# Refining a minibinder against a chytrid CoA-binding protein

The target was a CoA-binding domain-containing protein from Chytridiomycetes.

Target sequence, possibly a single domain of the protein: MTPPTYSSAAKMALAQAQFFKQGKFAVVGASQDPSKFGYKVLKWYLNHDLPVVPINPNGRAIDNIPTLLSLSALPCASSYAISVITPPSVTRGVIAQAEELGIRHVWLQPGAEDAEALATATASGMNVIAGGGVCVLVSGSEAMRAAAKL

Starting binder: MKKEEEKEFRKILFEFMDKILLKLKKILEELGKNSGSISKSVYEILKEIIKIIQAEQMKLQLKYEYEDDKQ

Structure prediction before any mutation:
């Protein structure tokens, strides 16, 4: 097996840029608690003027932004790129739902992934961003700028 | 009893990590305004340190604090 001409870092950077080409986003595991990363990631999208929908089964609004209970409530769900901030056992269900809905771009934030979730998403042909501590809060701005050049 | 002490310790730890991350992110922002080769080298090291700390904080929060948020 011969890798393409890009390094592993370049492949990750390309995957991140392709994630942002989607143009519509959802945050699975969004939280109303400002100390939680589900809140911080949601605010990151809002602060960058990106269209974003928070997803949380508790249904509580976040800073007066209505939440959706699940990915299945998204209009044209396949057009969304999703950031996932849930424990691995929950993430596995999120990946299965994403596949069913035709979602192609998934960013598993640190702590959300395990080998099973990653394998399932990869086998489904998704553009999966995971591992190495790669986090939208740190690399998202660069990835967004790179997406503008695609 | 001991679980209450562990919960309080985690709260203090997360607050400490948040304060450190805030400082590091401000330094990173200032370094990003500078294009020198030494500044670029320090920028990448600092970015990696921030990535490590934030990833561990996220992992710990998901492991120990997720159920608190489900309500």
């Amino acid at each position: 097996m011969t890798p393409p001409t890009y390094s592993s870092a370049a492949k990750m950077a390309l995957a991140q840029a392709q994630f942002f080409k989607q143009g519509k986003f959802a945050v699975v595991g969004a939280s109303q608690d400002p100390s939680k990363f589900g809140y911080k990631v949601l605010k990151w999208y809002l602060n960058h003027d990106l269209p974003v929908v928070p997803i949380n089964p508790n249904g509580r609004a976040i800073d007066n932004i209505p939440t959706l209970l699940s990915l299945s409530a998204l209009p044209c769900a396949s057009s969304y790129a999703i950031s996932v901030i849930t424990p691995p056992s929950v993430t596995r269900g999120v990946i299965a739902q994403a596949e069913e809905l035709g979602i192609r771009h998934v960013w598993l934030q640190p702590g959300a992934e395990d080998a099973e979730a990653l394998a399932t998403a990869t086998a489904s042909g998704m553009n999966v961003i995971a591992g190495g501590g790669v986090c939208v809060l740190v690399s998202g701005s660069e990835a967004m700028r790179a997406a503008a050049k695609l | 009893m001991k679980k209450e002490e562990e919960k309080e310790f985690r709260k203090i730890l997360f607050e400490f990590m948040d304060k450190i991350l805030l400082k590091l992110k401000k330094i990173l922002e200032e370094l990003g305004k500078n294009s020198g080769s030494i500044s670029k080298s320090v920028y990448e090291i600092l970015k990696e340190i921030i990535k490590i700390i934030q990833a561990e904080q996220m992992k710990l929060q998901l492991k120990y604090e997720y159920e608190d948020d489900k309500q």

All structures and binding effects here were computed rather than measured, and may not hold in the lab.

## Round 1: Lys59Leu/Gln71Asn

With the starting binder as the template, Lys59Leu/Gln71Asn greatly reduced predicted binding. Lys59 had rested against the target's Pro110 and Gly111, while Gln71 had made a backbone hydrogen bond to target Arg60. The variant could not be placed reliably on the target, leaving the cause unclear, and was dropped.

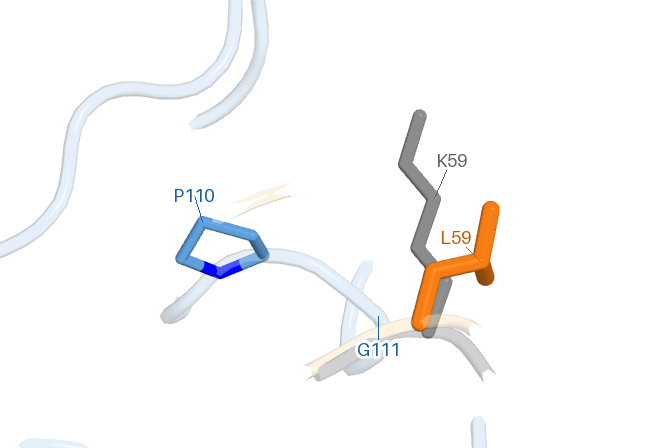
Lys59Leu beside target Pro110 and Gly111, with the old side chain gray, the new one orange and target residues blue. Here and below, any dashes link polar atoms that lie close in one sampled model; the description keeps to bonds found in a majority of the models.

## Round 2: Lys51Ile/Gln61Asn

Lys51Ile/Gln61Asn was a poorer predicted binder than the template. Lys51 had touched target Gly133, and Gln61 had hydrogen-bonded to the backbone of target Ser35 and Phe37. Asparagine keeps the amide but is one carbon shorter, so it may have fallen short of that backbone. No dependable binding geometry emerged to confirm this.

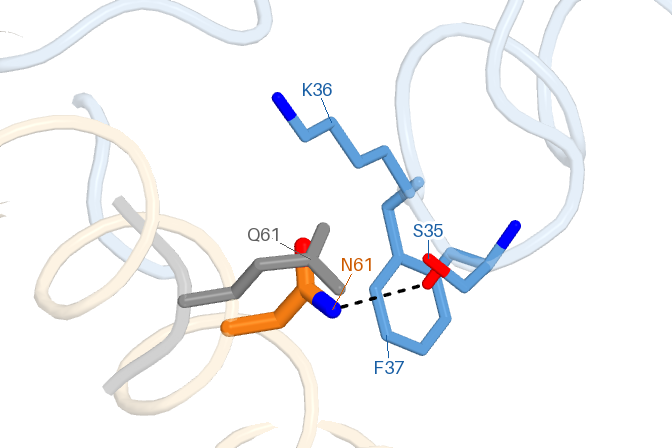
Gln61Asn with target Ser35, Lys36 and Phe37.

## Round 3: Lys47Asn/Asp69Thr

With Lys47Asn/Asp69Thr, predicted binding was weaker, and the template stayed. Lys47 had formed a salt bridge with target Glu142, which neutral asparagine cannot do. Asp69 had hydrogen-bonded to target Ser31 and made a backbone hydrogen bond to Asn58. The variant's position was too uncertain to show which contacts survived.

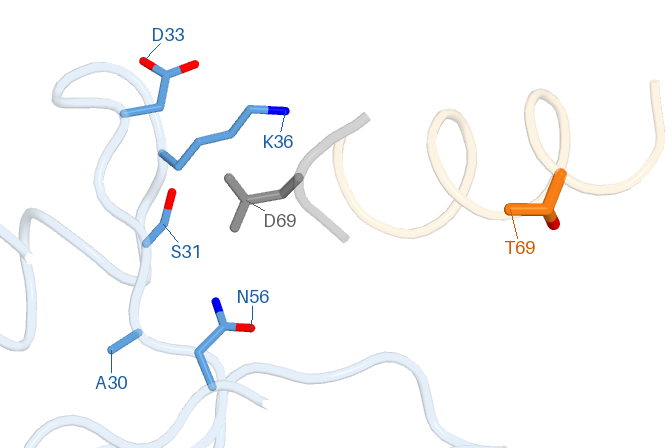
Asp69Thr, overlaid on the template's pose, near target Ser31, Asp33 and Lys36.

## Round 4: Tyr66Gly/Gln71Arg

Tyr66Gly/Gln71Arg left predicted binding essentially unchanged and was not adopted. Tyr66 had covered target Thr86, Pro87 and Val90, whereas glycine only grazed Pro87, and Arg71 found no lasting partner. Binder Glu65 also lost its backbone hydrogen bond to target Lys36, and Asp69 its bond to target Ser31. These contacts near the binder's C-terminus therefore seemed dispensable.

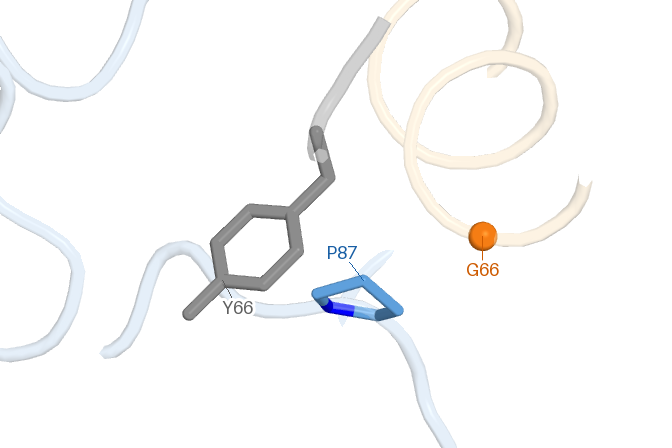
Tyr66Gly beside target Pro87, with the old binder overlaid on the new pose.

## Round 5: Lys23Glu/Lys47Met

Lys23Glu/Lys47Met was predicted to be neutral, so the template was retained. Position 23 had no stable target contact before or after. Met47 gave up the salt bridge to target Glu142 and merely brushed Val138, while binder Gln54 lost touch with target Phe37. The bridge apparently contributed little, as is common for charge pairs exposed to water.

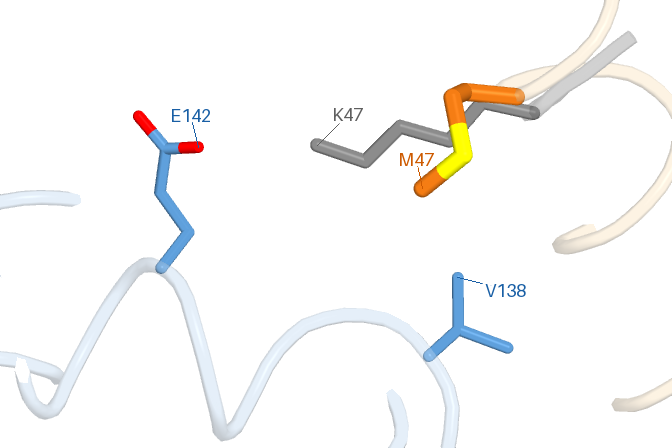
Lys47Met with target Val138 and Glu142.

## Round 6: Gln61Asp/Asp69Lys

Gln61Asp/Asp69Lys reduced predicted binding. Asp61 kept the hydrogen bond to the backbone of target Phe37 and gained a salt bridge with Lys36, but lost the bond to Ser35. Binder Glu65 lost its own bonds to Lys36, so the new bridge may simply have displaced an old one. Lys69 made no sustained contact. Elsewhere, Tyr66 left target Thr86 and Gln54 reached target Cys135.

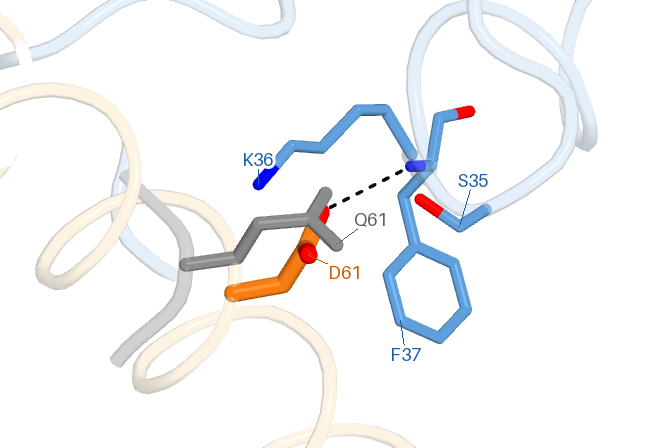
Gln61Asp with target Ser35, Lys36 and Phe37.

## Round 7: Asp18Trp/Gln61Phe

Asp18Trp/Gln61Phe was predicted to be strongly deleterious. Tryptophan cannot reproduce Asp18's salt bridge with target Lys40, and a phenylalanine ring cannot supply Gln61's hydrogen bonds to the target backbone. Lost polar bonds or added bulk could have been responsible, but there was no trustworthy complex to inspect.

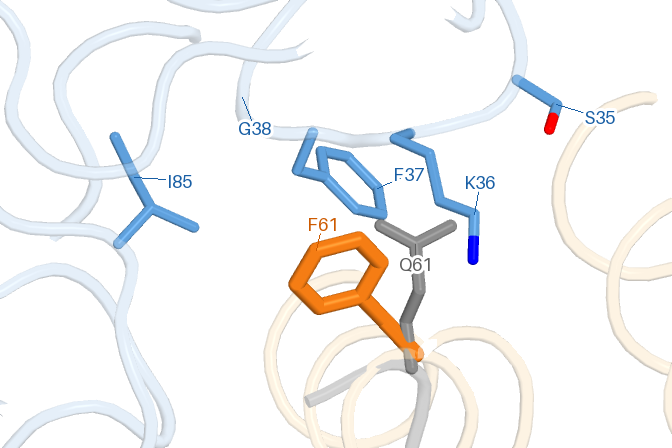
Gln61Phe, overlaid on the template's pose, among target Ser35, Lys36, Phe37, Gly38 and Ile85.

## Round 8: Lys47Pro/Ala55Glu

Lys47Pro/Ala55Glu gave weaker predicted binding. Ala55 had sat against target Pro110 and Gly133, where a larger, charged side chain may fit poorly. Pro47 removed the charge that had paired with target Glu142 and could also have distorted the binder's second helix. Both ideas remained tentative because the variant had no well-defined placement.

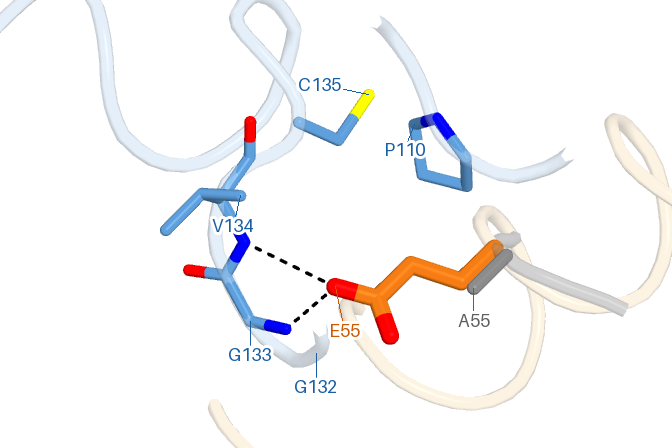
Ala55Glu near target Pro110 and the stretch from Gly132 to Cys135.

## Round 9: Lys47Glu/Leu62Lys

Lys47Glu/Leu62Lys was a far poorer predicted binder than the template, still the starting design. Leu62 had nestled among target Ile85, Thr86, Gly111 and Ala112, where burying a lysine's charge would probably be costly. Glu47 may also have repelled target Glu142. The modelled complex was too uncertain to separate these effects.

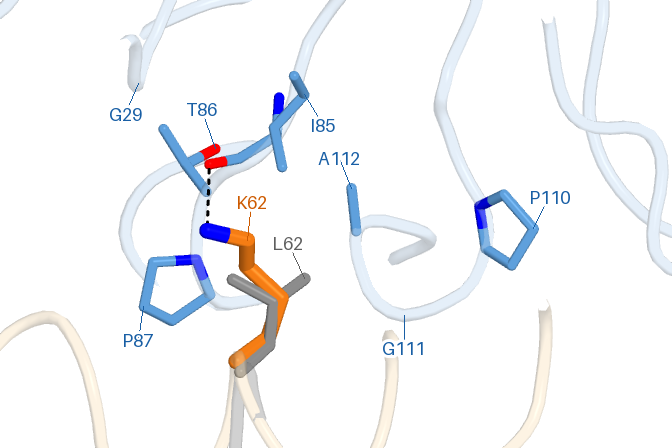
Leu62Lys among target Ile85, Thr86, Gly111 and Ala112.

## Round 10: Leu46Val/Lys51Gln

Leu46Val/Lys51Gln improved predicted binding and became the template. Where Lys51 had touched only target Gly133, Gln51 also lay against Val134 and Val138 and hydrogen-bonded to the backbone of Gly132. A neutral amide plausibly suited this mix of exposed backbone and nonpolar side chains. Position 46 had no persistent target contact, making Gln51 the likelier contributor, although neither substitution was tested alone.

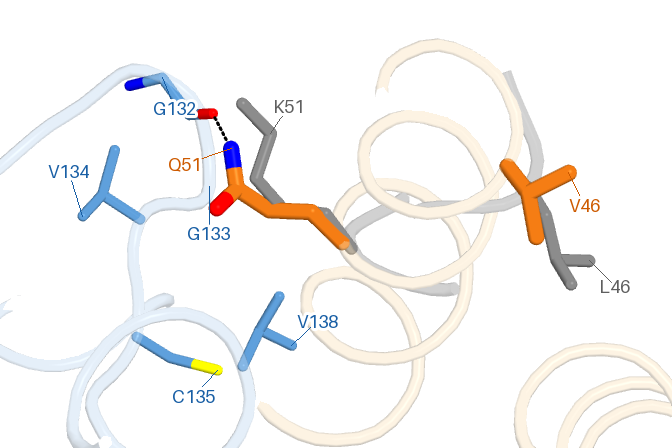
Leu46Val/Lys51Gln with target Gly132, Gly133, Val134, Cys135 and Val138.

## Round 11: Gln54Trp/Leu62Tyr

On the new template, Gln54Trp/Leu62Tyr made predicted binding much weaker. Gln54 had leaned on target Phe37 and Leu137, and Leu62 had fitted between the target loops carrying Ile85 and Gly111. The aromatic replacements may have been too large to let the helix settle, though no convincing docked arrangement was available to check.

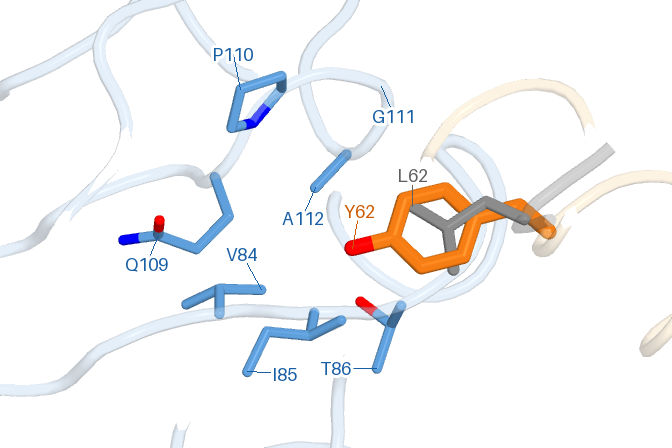
Leu62Tyr among target Ile85, Thr86, Pro110, Gly111 and Ala112.

## Round 12: Gln51His/Met58Gln/Lys70Pro/Gln71Pro

Gln51His/Met58Gln/Lys70Pro/Gln71Pro was predicted to be deleterious. Met58 had filled a site formed by target Phe37, Gln109, Pro110 and Cys135. Glutamine hydrogen-bonded to Gln109 but lost Cys135. His51 bonded to the backbone of target Gly133 instead of Gly132 and lost Val134, while the prolines only skimmed the surface.

Binder Gln54 and Ala55 also parted from target Leu137 and Gly133, respectively. Looser packing may thus have outweighed the new hydrogen bonding.

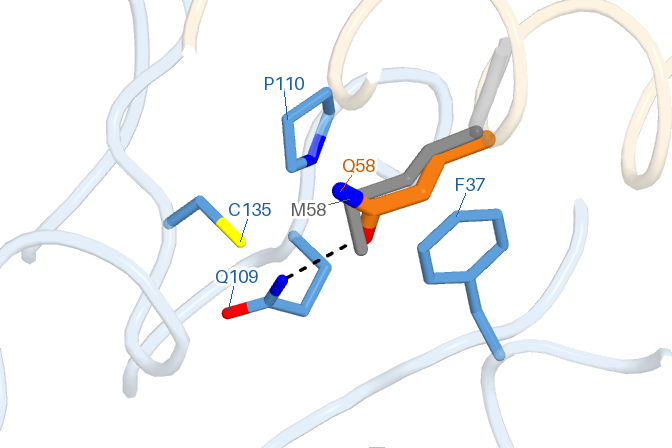
Met58Gln with target Phe37, Gln109, Pro110 and Cys135.

## Round 13: Gln57Tyr/Lys59Phe/Glu65Arg/Lys70Gly

Gln57Tyr/Lys59Phe/Glu65Arg/Lys70Gly reduced predicted binding and was discarded. Tyr57 stayed on target Phe37, and position 70 remained unengaged. Phe59 kept target Gly111 but lost Pro110. Arg65 traded the salt bridge with target Lys36 for one with Asp33 and added a hydrogen bond to Ser35. With gains as well as losses, the contacts did not clearly explain the result.

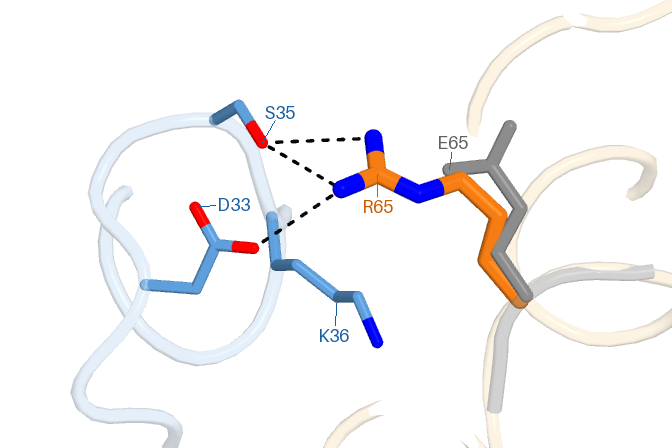
Glu65Arg with target Asp33, Ser35 and Lys36.

## Round 14: Gln54Val/Lys59Arg

Gln54Val/Lys59Arg was a better predicted binder and took over as the template. Position 54 shifted from target Phe37 and Leu137 to Cys135 and Val138, a hydrophobic patch that may suit a compact nonpolar side chain. Arg59 preserved lysine's positive charge and its contacts with target Pro110 and Gly111. Either substitution, or both, could have supplied the gain.

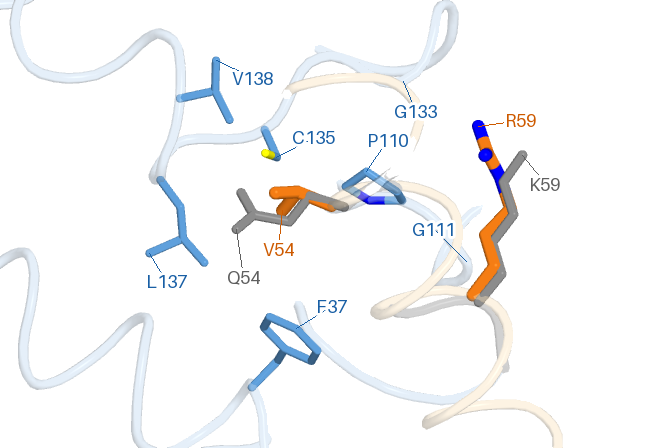
Gln54Val/Lys59Arg with target Phe37, Pro110, Gly111, Cys135, Leu137 and Val138.

## Round 15: Ala55Pro/Tyr66Ile

With Ala55Pro/Tyr66Ile, predicted binding was sharply reduced. Both positions kept their target partners: Pro110 and Gly133 for residue 55, and Pro87 for residue 66. However, binder Gln51 lost its hold on target Gly132 and Gly133, and Lys47 left target Val138.

Proline lacks the backbone NH that a helix relies on, so it may have bent this segment. New contacts from Val54 to target Leu137 and from Arg59 to target Glu113 evidently did not compensate.

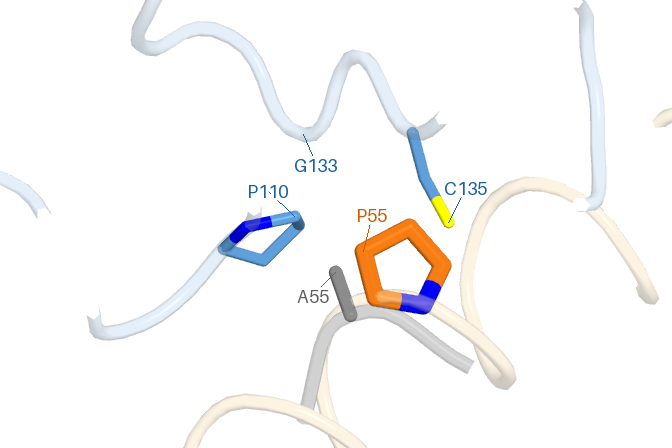
Ala55Pro with target Pro110, Gly133 and Cys135.

## Round 16: Met17Leu/Ser39Ala/Val42Asn/Tyr66Glu

Met17Leu/Ser39Ala/Val42Asn/Tyr66Glu was predicted to be beneficial, and all four substitutions were kept. Glu66 still lay against target Pro87 and added a hydrogen bond to Ser89, whose hydroxyl is a natural partner for a carboxylate. The other three positions had no consistent target contact, but could have acted through the binder's fold, so the gain could not be assigned to Glu66 alone.

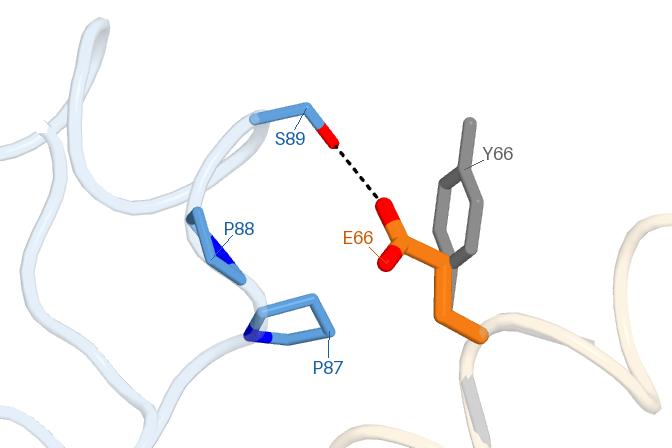
Tyr66Glu with target Pro87, Pro88 and Ser89.

## The final design

Round 16 produced the best design, with far stronger predicted binding than the start. It carried Met17Leu/Ser39Ala/Val42Asn/Leu46Val/Lys51Gln/Gln54Val/Lys59Arg/Tyr66Glu.

Final sequence: MKKEEEKEFRKILFEFLDKILLKLKKILEELGKNSGSIAKSNYEIVKEIIQIIVAEQMRLQLKYEEEDDKQ

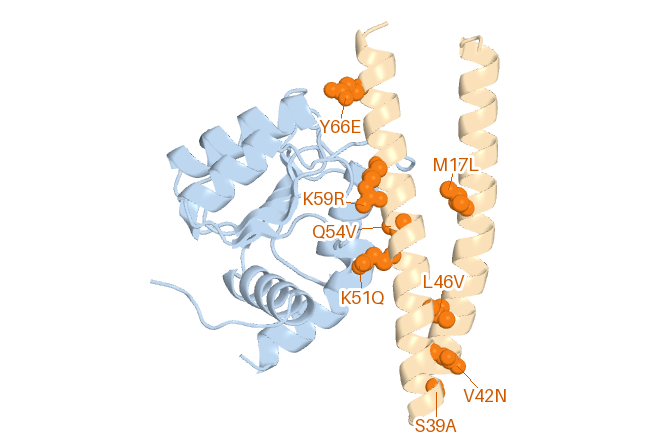
The final complex, with the target pale blue, the binder pale orange and side chains that differ from the start as orange spheres.

## What this target wants from a binder

The predictions favored an interface carried by the binder's second helix, lying mostly across target loops. Because substitutions always came in groups, the preferences at individual positions are inferences.

At the center, they favored nonpolar side chains of matching size: Val54 against target Cys135 and Val138, little Ala55 against Pro110 and Gly133, Met58 among Phe37, Pro110 and Cys135, and Leu62 between Ile85 and Ala112.

Around these, glutamine suited binder position 61, where it hydrogen-bonded to the backbone of target Ser35 and Phe37. It also suited position 51, where the final model retained the packing on target Gly133, Val134 and Val138, though not the hydrogen bond. Arginine or lysine fitted position 59, over target Pro110 and Gly111. Glu65 paired with target Lys36 and Glu66 with target Ser89, while Lys47's salt bridge appeared optional.

The predictions argued against proline within the contact stretch of the helix, charges at 55 or 62, glutamine at 58, bulky aromatics at 54, 61 or 62, and shorter side chains at 61.